# Shaping a nanobody against an archaeal HMA domain

The target, an HMA domain-containing protein from Sulfolobus acidocaldarius: MDEFNKKEINNELRVMRFQVFDVECGNCVYKIKRALATLPDVVDINITPDFDNSKAVVILRYKGNLDKREIEEILKEISEESPYHEYKAVWES

The starting binder, a 125-residue nanobody (VHH): DVQLVESGGGLVNPGGSLRLSCAASGRSISTYITGWFRQAPGKEREFVVAILNKVALNDAVSLEGRFTISRDNAKNTVYLQINSLRPEDTAVYYCASTPNLLSWPPPDPSDYDYWGQGTLVTVSS

In silico complex, binder last:
């Protein structure tokens, strides 16, 4: 397979860091952590909340491939199932 | 359907350790949220910790490092390692499991479909 069409399982540990907005309490942190735990090969999730600013920093440790779009889709899904929150990822560039 | 059986409770001195087991039968719970609650005499049932895939789902109390959840999918079993036991940890410990991964509200007993009968942990004072 050529390089740009190939998605291989990578056993090497990788890290992804992003912010999530509309994080207001421990329930938000738990819901986000639970949803992210459904992602393939995620092995650790660290969420550092900043409730005063309704946000949190998320650090994911994972093996294999993980696309930012998968993160955005799962946050959208839990937002649609909650009447109180619209969780949105913001990426460092 | 799914039956959960806890074991490993007992009497332990302060500072001791126990490993509780939750053996599931009837159906694999490898893709379920499975966790532990505890209920001390005269108190409401309290969430301790749950696991989904490889990730522990904790609140702040569980993050103190004394409670470690793990699973062995080959044995269809979830474990709770309790270290540095204190008299305040005395309770009946219940295993609970659900296939509903995105339920709202947060780890509420009503979100869990299957429950064990409990195992008693007593920490001498």
């Amino acid at each position: 397979m050529d390089e740009f069409n190939k998605k291989e399982i990578n056993n090497e540990l990788r890290v992804m860091r992003f912010q999530v907005f509309d994080v207001e309490c421990g329930n938000c942190v738990y819901k986000i952590k639970r949803a992210l735990a459904t992602l393939p090969d995620v092995v650790d999730i660290n969420i550092t909340p900043d409730f005063d600013n309704s946000k949190a920093v998320v650090i994911l440790r994972y093996k294999g491939n993980l696309d930012k779009r998968e993160i955005e889709e799962i946050l959208k899904e839990i937002s649609e199932e909650s009447p109180y929150h619209e969780y949105k990822a913001v990426w460092e560039s | 359907d799914v039956q959960l059986v806890e074991s490993g409770g007992g009497l332990v001195n302060p500072g001791g350790s126990l490993r509780l087991s939750c053996a599931a039968s009837g159906r694999s719970i490898s893709t379920y949220i499975t966790g532990w609650f505890r209920q001390a005499p005269g108190k409401e049932r309290e969430f301790v910790v749950a696991i989904l895939n490889k990730v522990a789902l904790n609140d702040a109390v569980s993050l103190e490092g004394r409670f470690t959840i793990s699973r062995d999918n080959a044995k269809n079993t979830v474990y709770l390692q309790i270290n540095s036991l204190r008299p305040e940890d005395t309770a009946v410990y219940y295993c609970a499991s659900t296939p509903n991964l995105l339920s709202w509200p947060p780890p509420d007993p009503s979100d869990y479909d299957y429950w064990g009968q409990g195992t008693l942990v007593t920490v001498s004072s």

The site centers on a target helix running from Gly26 to Thr38, which displays the aromatic Tyr30 and the positively charged Lys31, Lys33 and Arg34. Beside it lie a loop and strand bearing Val42 to Pro49, and a second helix bearing Ile74, Glu77, Ile78 and Glu81.

Every structure and outcome here is a computed prediction, not a measurement. Residues are numbered sequentially along each chain, without an antibody numbering scheme, and all replacements are in the binder. Each variant is built on the running best and compared with it. At first that is the starting binder, which the models cannot place on the target with confidence.

## The three binding loops

In the models, combining Ile33 to Asp in CDR1 with Trp104 to Ile and Pro107 to Tyr in CDR3 appears to compromise binding. The variant buys a charge at the cost of a hydrophobic side chain and rearranges the bulk of CDR3. Neither version docks reliably, so no contact explains the loss.

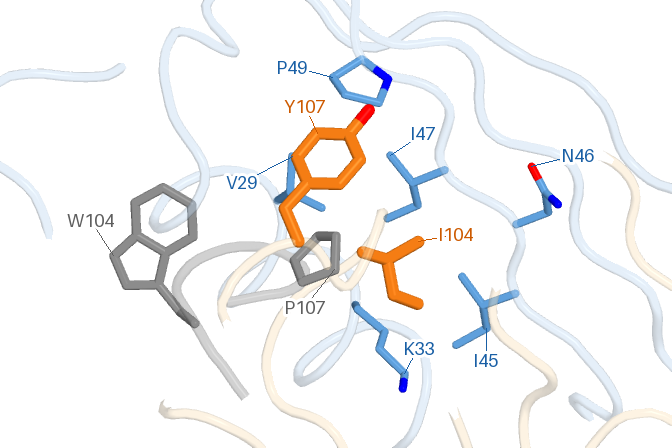
Trp104 to Ile and Pro107 to Tyr in overlay near target Val29, Lys33 and Ile45, with old side chains gray, new ones orange and target residues blue. Only one of the repeated predictions is pictured each time, with dashes for its possible hydrogen bonds; some don't hold up in repeat predictions, and the text doesn't count them.

For the binder carrying Ser103 to Gln, Pro106 to Ser and Pro107 to Val, all in CDR3, predicted association is disfavored relative to the running best. Proline restricts the backbone, so removing two may loosen the loop, though there is no dependable structure to check this against.

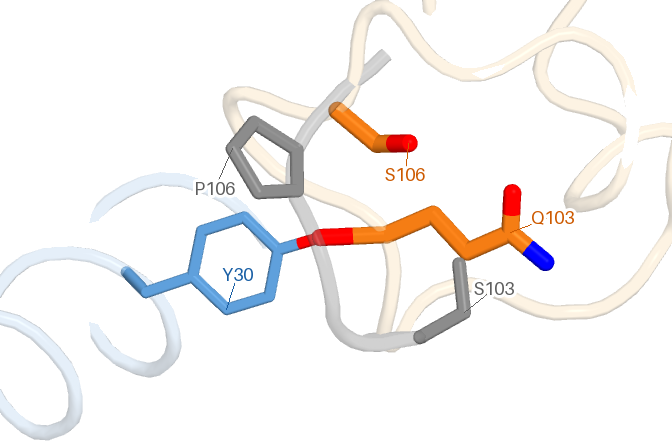
Pro106 to Ser and Ser103 to Gln in overlay, with target Tyr30.

Calculations indicate that Leu57 to Tyr in CDR2, together with Ser103 to Asp and Pro106 to Thr in CDR3, disfavors complex formation. All three add polarity, but the placement stays uncertain and none can be singled out.

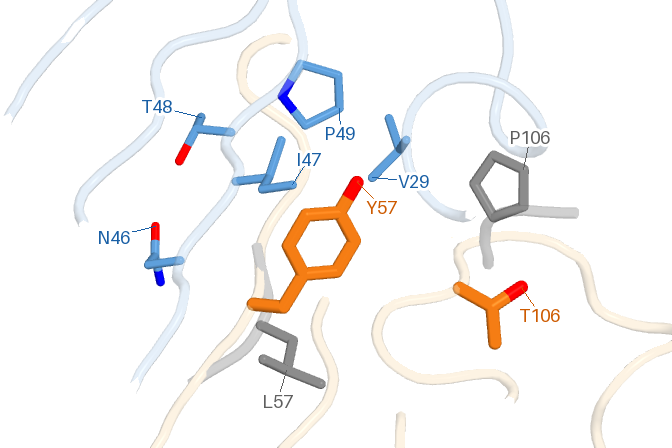
Leu57 to Tyr and Pro106 to Thr in overlay, with target Val29 and Asn46 to Pro49.

With Leu57 to Thr alone, the binder is predicted to bind less readily. This isolates a preference for leucine over a shorter, more polar side chain, although it reveals no partner on the target. The starting binder remains the running best.

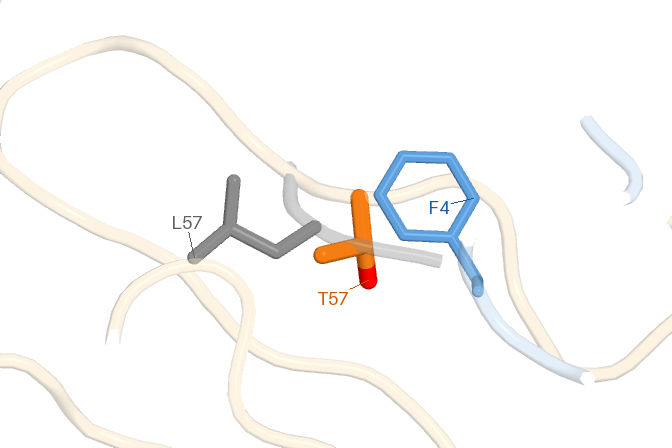
Leu57 to Thr in overlay, with target Phe4.

## CDR2 along the helix and strand

In the models, Asn58 to Asp and Asp59 to Asn in CDR2, with Pro105 to Lys in CDR3, appear to boost binding greatly. A well-defined complex now emerges. Binder Asp58 forms a salt bridge with target Lys33, Asn59 rests against target Gly26, and Lys105 grazes target Lys31.

Moving the negative charge by one position plausibly aligns it with the target's lysine, but the three replacements arrive together and share the credit. All are carried forward in the new running best.

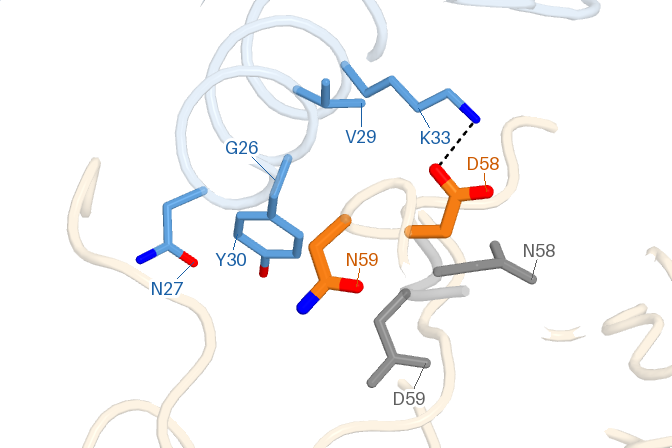
Asn58 to Asp and Asp59 to Asn, with target Gly26, Asn27, Val29, Tyr30 and Lys33.

For the binder carrying Lys54 to Arg in CDR2, predicted association is on par with the running best. Both side chains are long and positive, and both only brush target Val43, which has no charge to pair with them. Lys54 stays.

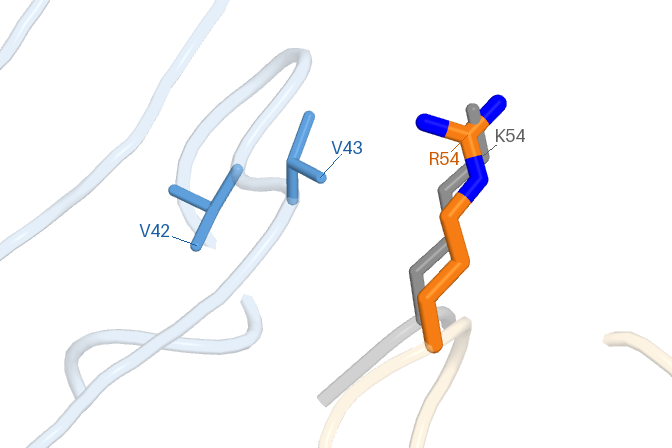
Lys54 to Arg, with target Val42 and Val43.

Calculations indicate that Val55 to Ala in CDR2 strongly disfavors complex formation. The valine nestles against target Ala37 and Ile45, where helix meets strand, and with alanine the binder no longer docks reliably. Two methyl groups seem to matter here, probably because they fill a hydrophobic niche. Val55 is retained.

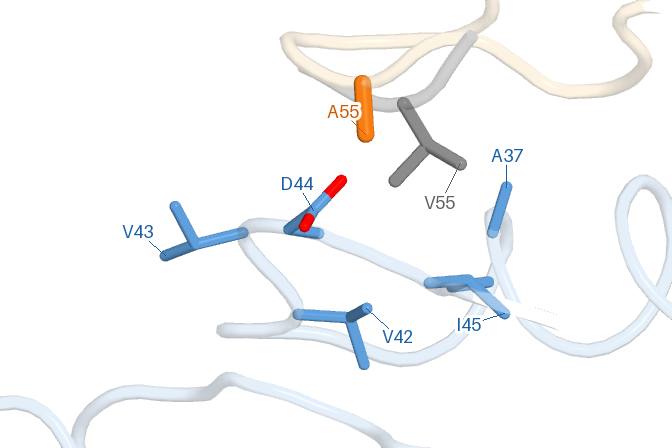
Val55 to Ala on the earlier pose, with target Ala37 and Val42 to Ile45.

## The helix face around target Tyr30 and Arg34

With Ile33 to Asp in CDR1, now on its own, the binder is predicted to bind far less readily. The isoleucine lies against target Arg34, and the aspartate variant has no dependable placement. An acid beside an arginine looks attractive, but arginine also has a hydrocarbon stem and flat faces to pack against. This position apparently needs nonpolar contact, so Ile33 stays.

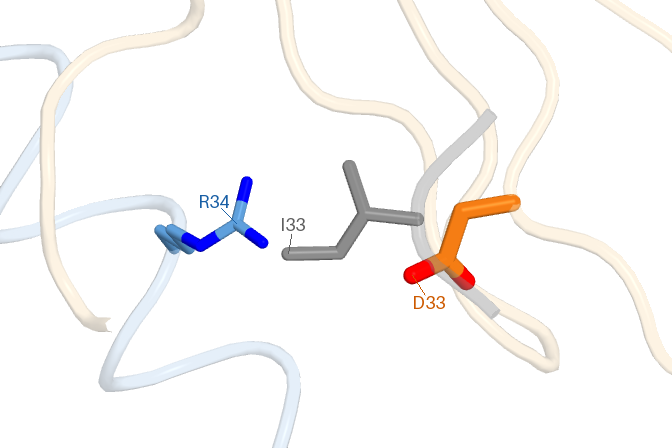
Ile33 to Asp, with target Arg34.

In the models, Tyr32 to Leu in CDR1, with Leu102 to Phe and Pro107 to Arg in CDR3, appears to compromise binding severely. Beforehand, binder Tyr32 has no steady partner, Leu102 skims target Arg34 and Glu81, and Pro107 sits against target Tyr30. Afterward the complex is unresolved. Trading a compact ring for a positive charge near a basic helix is one possible cause, though it is not isolated. The variant is set aside.

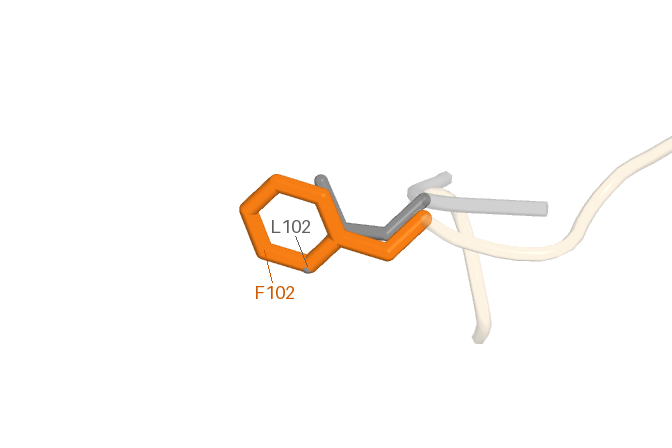
Leu102 to Phe on the earlier pose, with no target residue near enough to draw.

For the binder carrying Ile33 to Trp in CDR1, Asp58 to Val in CDR2 and Leu101 to Glu in CDR3, predicted association is heavily disfavored relative to the running best. Valine cannot keep the salt bridge to target Lys33. Meanwhile, bulk replaces the isoleucine's fit against target Arg34, and charge replaces the leucine's light touch on that same residue. Any of these could explain why the docking becomes uncertain, and none is kept.

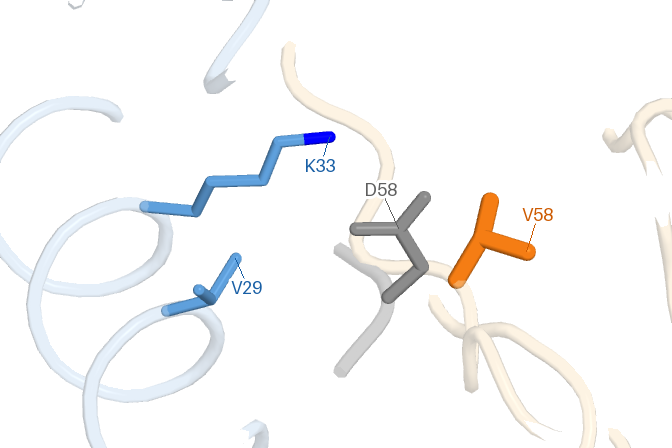
Asp58 to Val on the earlier pose, with target Val29 and Lys33.

Calculations indicate that Ala56 to Gln, Leu57 to His and Asn59 to Phe, all in CDR2, strongly disfavor complex formation. In the running best, Ala56 just reaches target Lys33, Leu57 lies among target Tyr30, Lys33 and Arg34, and Asn59 meets target Gly26. The variant cannot be placed confidently and is dropped. Larger side chains may crowd the helix, and histidine may suit the leucine's nonpolar seat poorly, in keeping with the earlier threonine result.

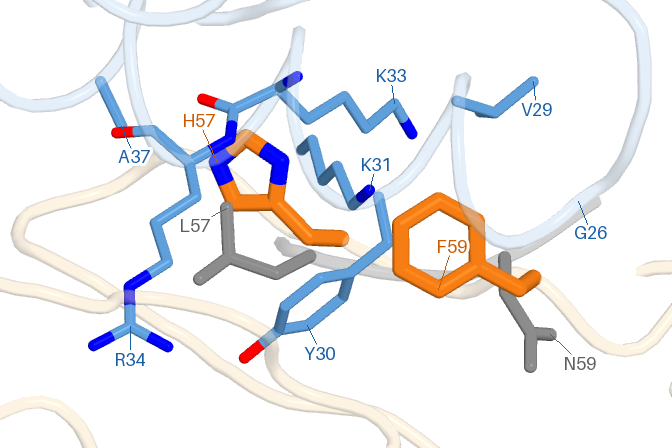
Leu57 to His and Asn59 to Phe on the earlier pose, with target Gly26, Tyr30, Lys33 and Arg34.

With Tyr112 to Leu in CDR3, the binder is predicted to bind far less readily. The tyrosine makes only glancing contact with target Tyr30, and leucine makes no steady contact at all, but the effects spread. Binder Asn59 leaves target Gly26, and framework Ala60 leaves target Val29. The Asn100 backbone loses its hydrogen bond to target Arg34, while the Trp104 backbone gains one.

Tyr112 may therefore support the loop shape that sets the binder's angle of approach. It is retained.

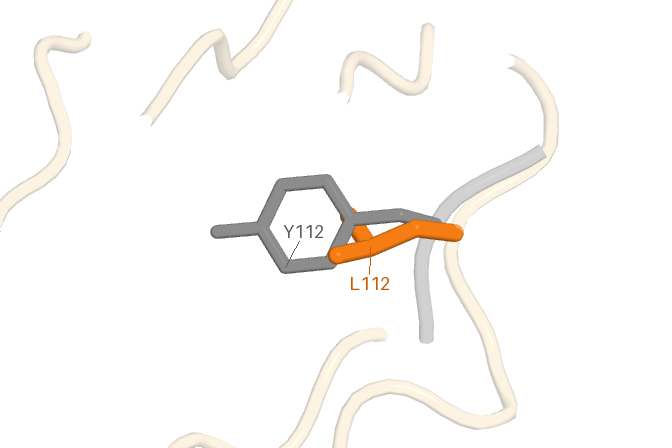
Tyr112 to Leu in overlay, with no target residue near enough to draw.

## The edge around target Ala37, Thr38 and Val43

In the models, Asn53 to Gln in CDR2 appears to be neutral for binding. Asparagine hydrogen-bonds to the backbone of target Ala37, whereas the longer glutamine merely grazes that residue. The bond evidently contributes little, perhaps because water can take its place. Asn53 stays.

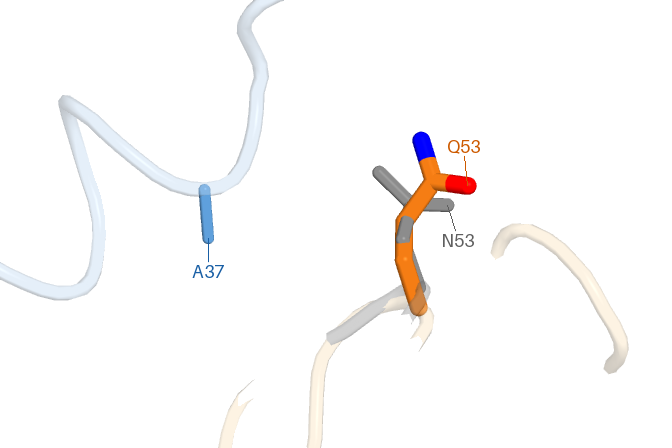
Asn53 to Gln, with target Ala37.

For the binder carrying Leu101 to Val in CDR3, predicted association is favored over the running best. Valine keeps the light contact with target Arg34 and adds another with target Thr38. Nearby, binder Trp104 gains packing against target Thr38 and Glu77. The shorter side chain may let the loop settle closer to both helices. Val101 joins the running best.

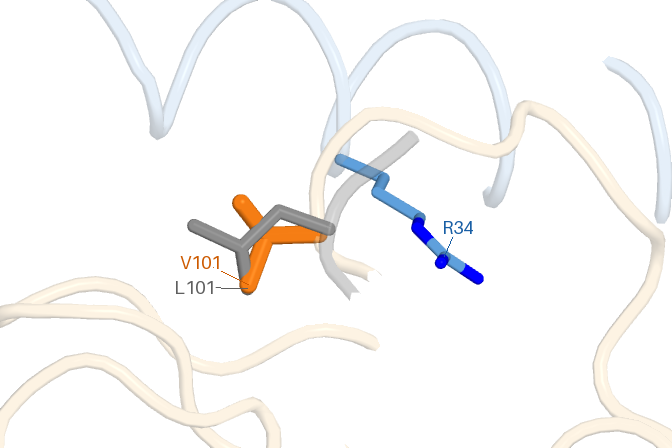
Leu101 to Val, with target Arg34.

Calculations indicate that Lys54 to Thr in CDR2 favors complex formation. Where lysine and arginine only brush target Val43, threonine forms a hydrogen bond to its backbone. A short side chain holds its hydroxyl in place with little flexibility to lose, which probably suits this strand edge. Thr54 is carried forward.

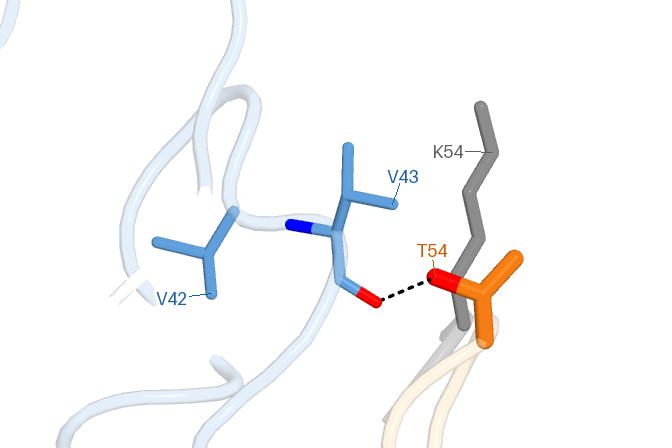
Lys54 to Thr, with target Val42 and Val43.

With Trp104 to Val in CDR3, the binder is predicted to bind about as readily as before. Tryptophan spans both target helices, touching Arg34, Ala35, Thr38, Ile74, Glu77, Ile78 and Glu81. Valine meets only target Lys31 and Ile78, and binder Leu102 also loses its packing on target Thr38. The contacts do not explain why so much can be given up at no clear cost. Trp104 stays.

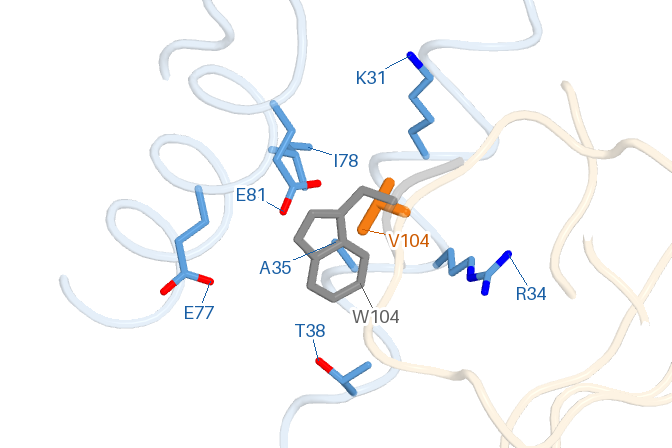
Trp104 to Val, with target Lys31, Arg34, Thr38, Glu77, Ile78 and Glu81.

In the models, Thr54 to Trp, Leu57 to Ala and Asn59 to Asp, all in CDR2, appear to compromise binding severely. The variant removes the hydroxyl that bonds to target Val43, cuts back the side chain lying among target Tyr30, Lys33 and Arg34, and restores a charge at the position facing target Gly26. No reliable complex remains. The loss cannot be divided among the three, and none is kept.

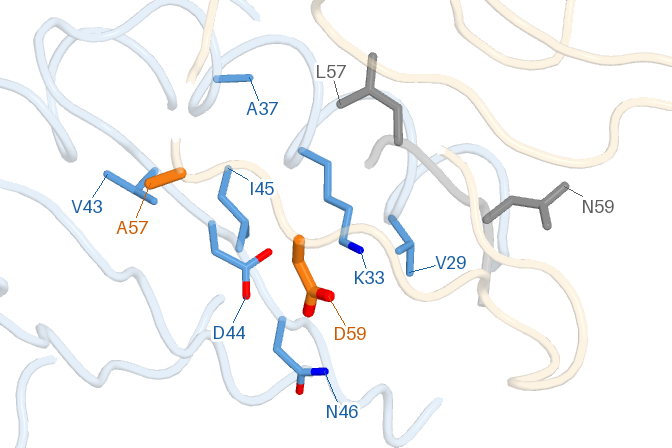
Asn59 to Asp and Leu57 to Ala on the earlier pose, with target Val29, Lys33, Ala37 and Ile45.

## The whole interface

The best design overall carries Lys54 to Thr, Asn58 to Asp, Asp59 to Asn, Leu101 to Val and Pro105 to Lys. Its modelled interface is confident, and it is predicted to bind far better than the starting binder.

Its sequence is: DVQLVESGGGLVNPGGSLRLSCAASGRSISTYITGWFRQAPGKEREFVVAILNTVALDNAVSLEGRFTISRDNAKNTVYLQINSLRPEDTAVYYCASTPNVLSWKPPDPSDYDYWGQGTLVTVSS

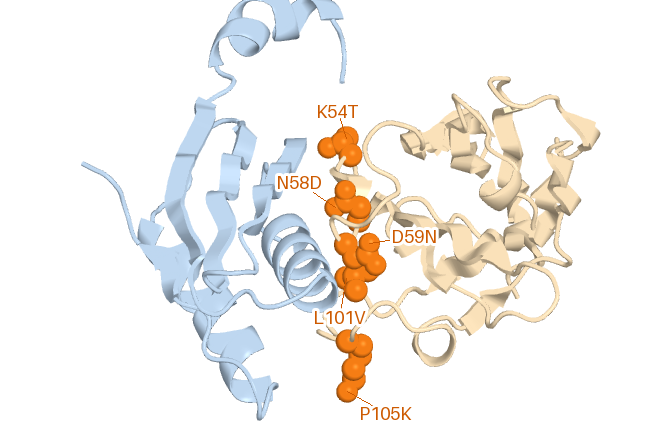
The final complex, with the target pale blue, the binder pale orange and the side chains that differ from the start as orange spheres.

The predictions favor a binder that covers the target's basic helix with nonpolar side chains and places its charges precisely. Binder Ile33 and Leu57 lie against target Arg34, while Leu57, Pro107 and framework Phe47 surround target Tyr30. Val55 fills the space by target Ala37 and Ile45, helped at Ala37 by Leu52. Binder Asp58 pairs with target Lys33 and Asp111 with target Arg34, which also bonds to the backbone of binder Asn100 and Ser103. These last contacts and the salt bridges are modelled features whose separate worth is untested.

At the edges, the predictions favor a short hydrogen-bonding side chain at binder position 54, a compact hydrophobic one at 101, and tyrosine over leucine at 112. Positions 53 and 104 each tolerate the one replacement tried there in isolation. The changes to avoid are an acid at 33, a smaller side chain at 55 and, on less direct evidence, a shorter or more polar one at 57. Combinations that disturb Asp58, Asn59 or Pro107 also fare poorly in the models.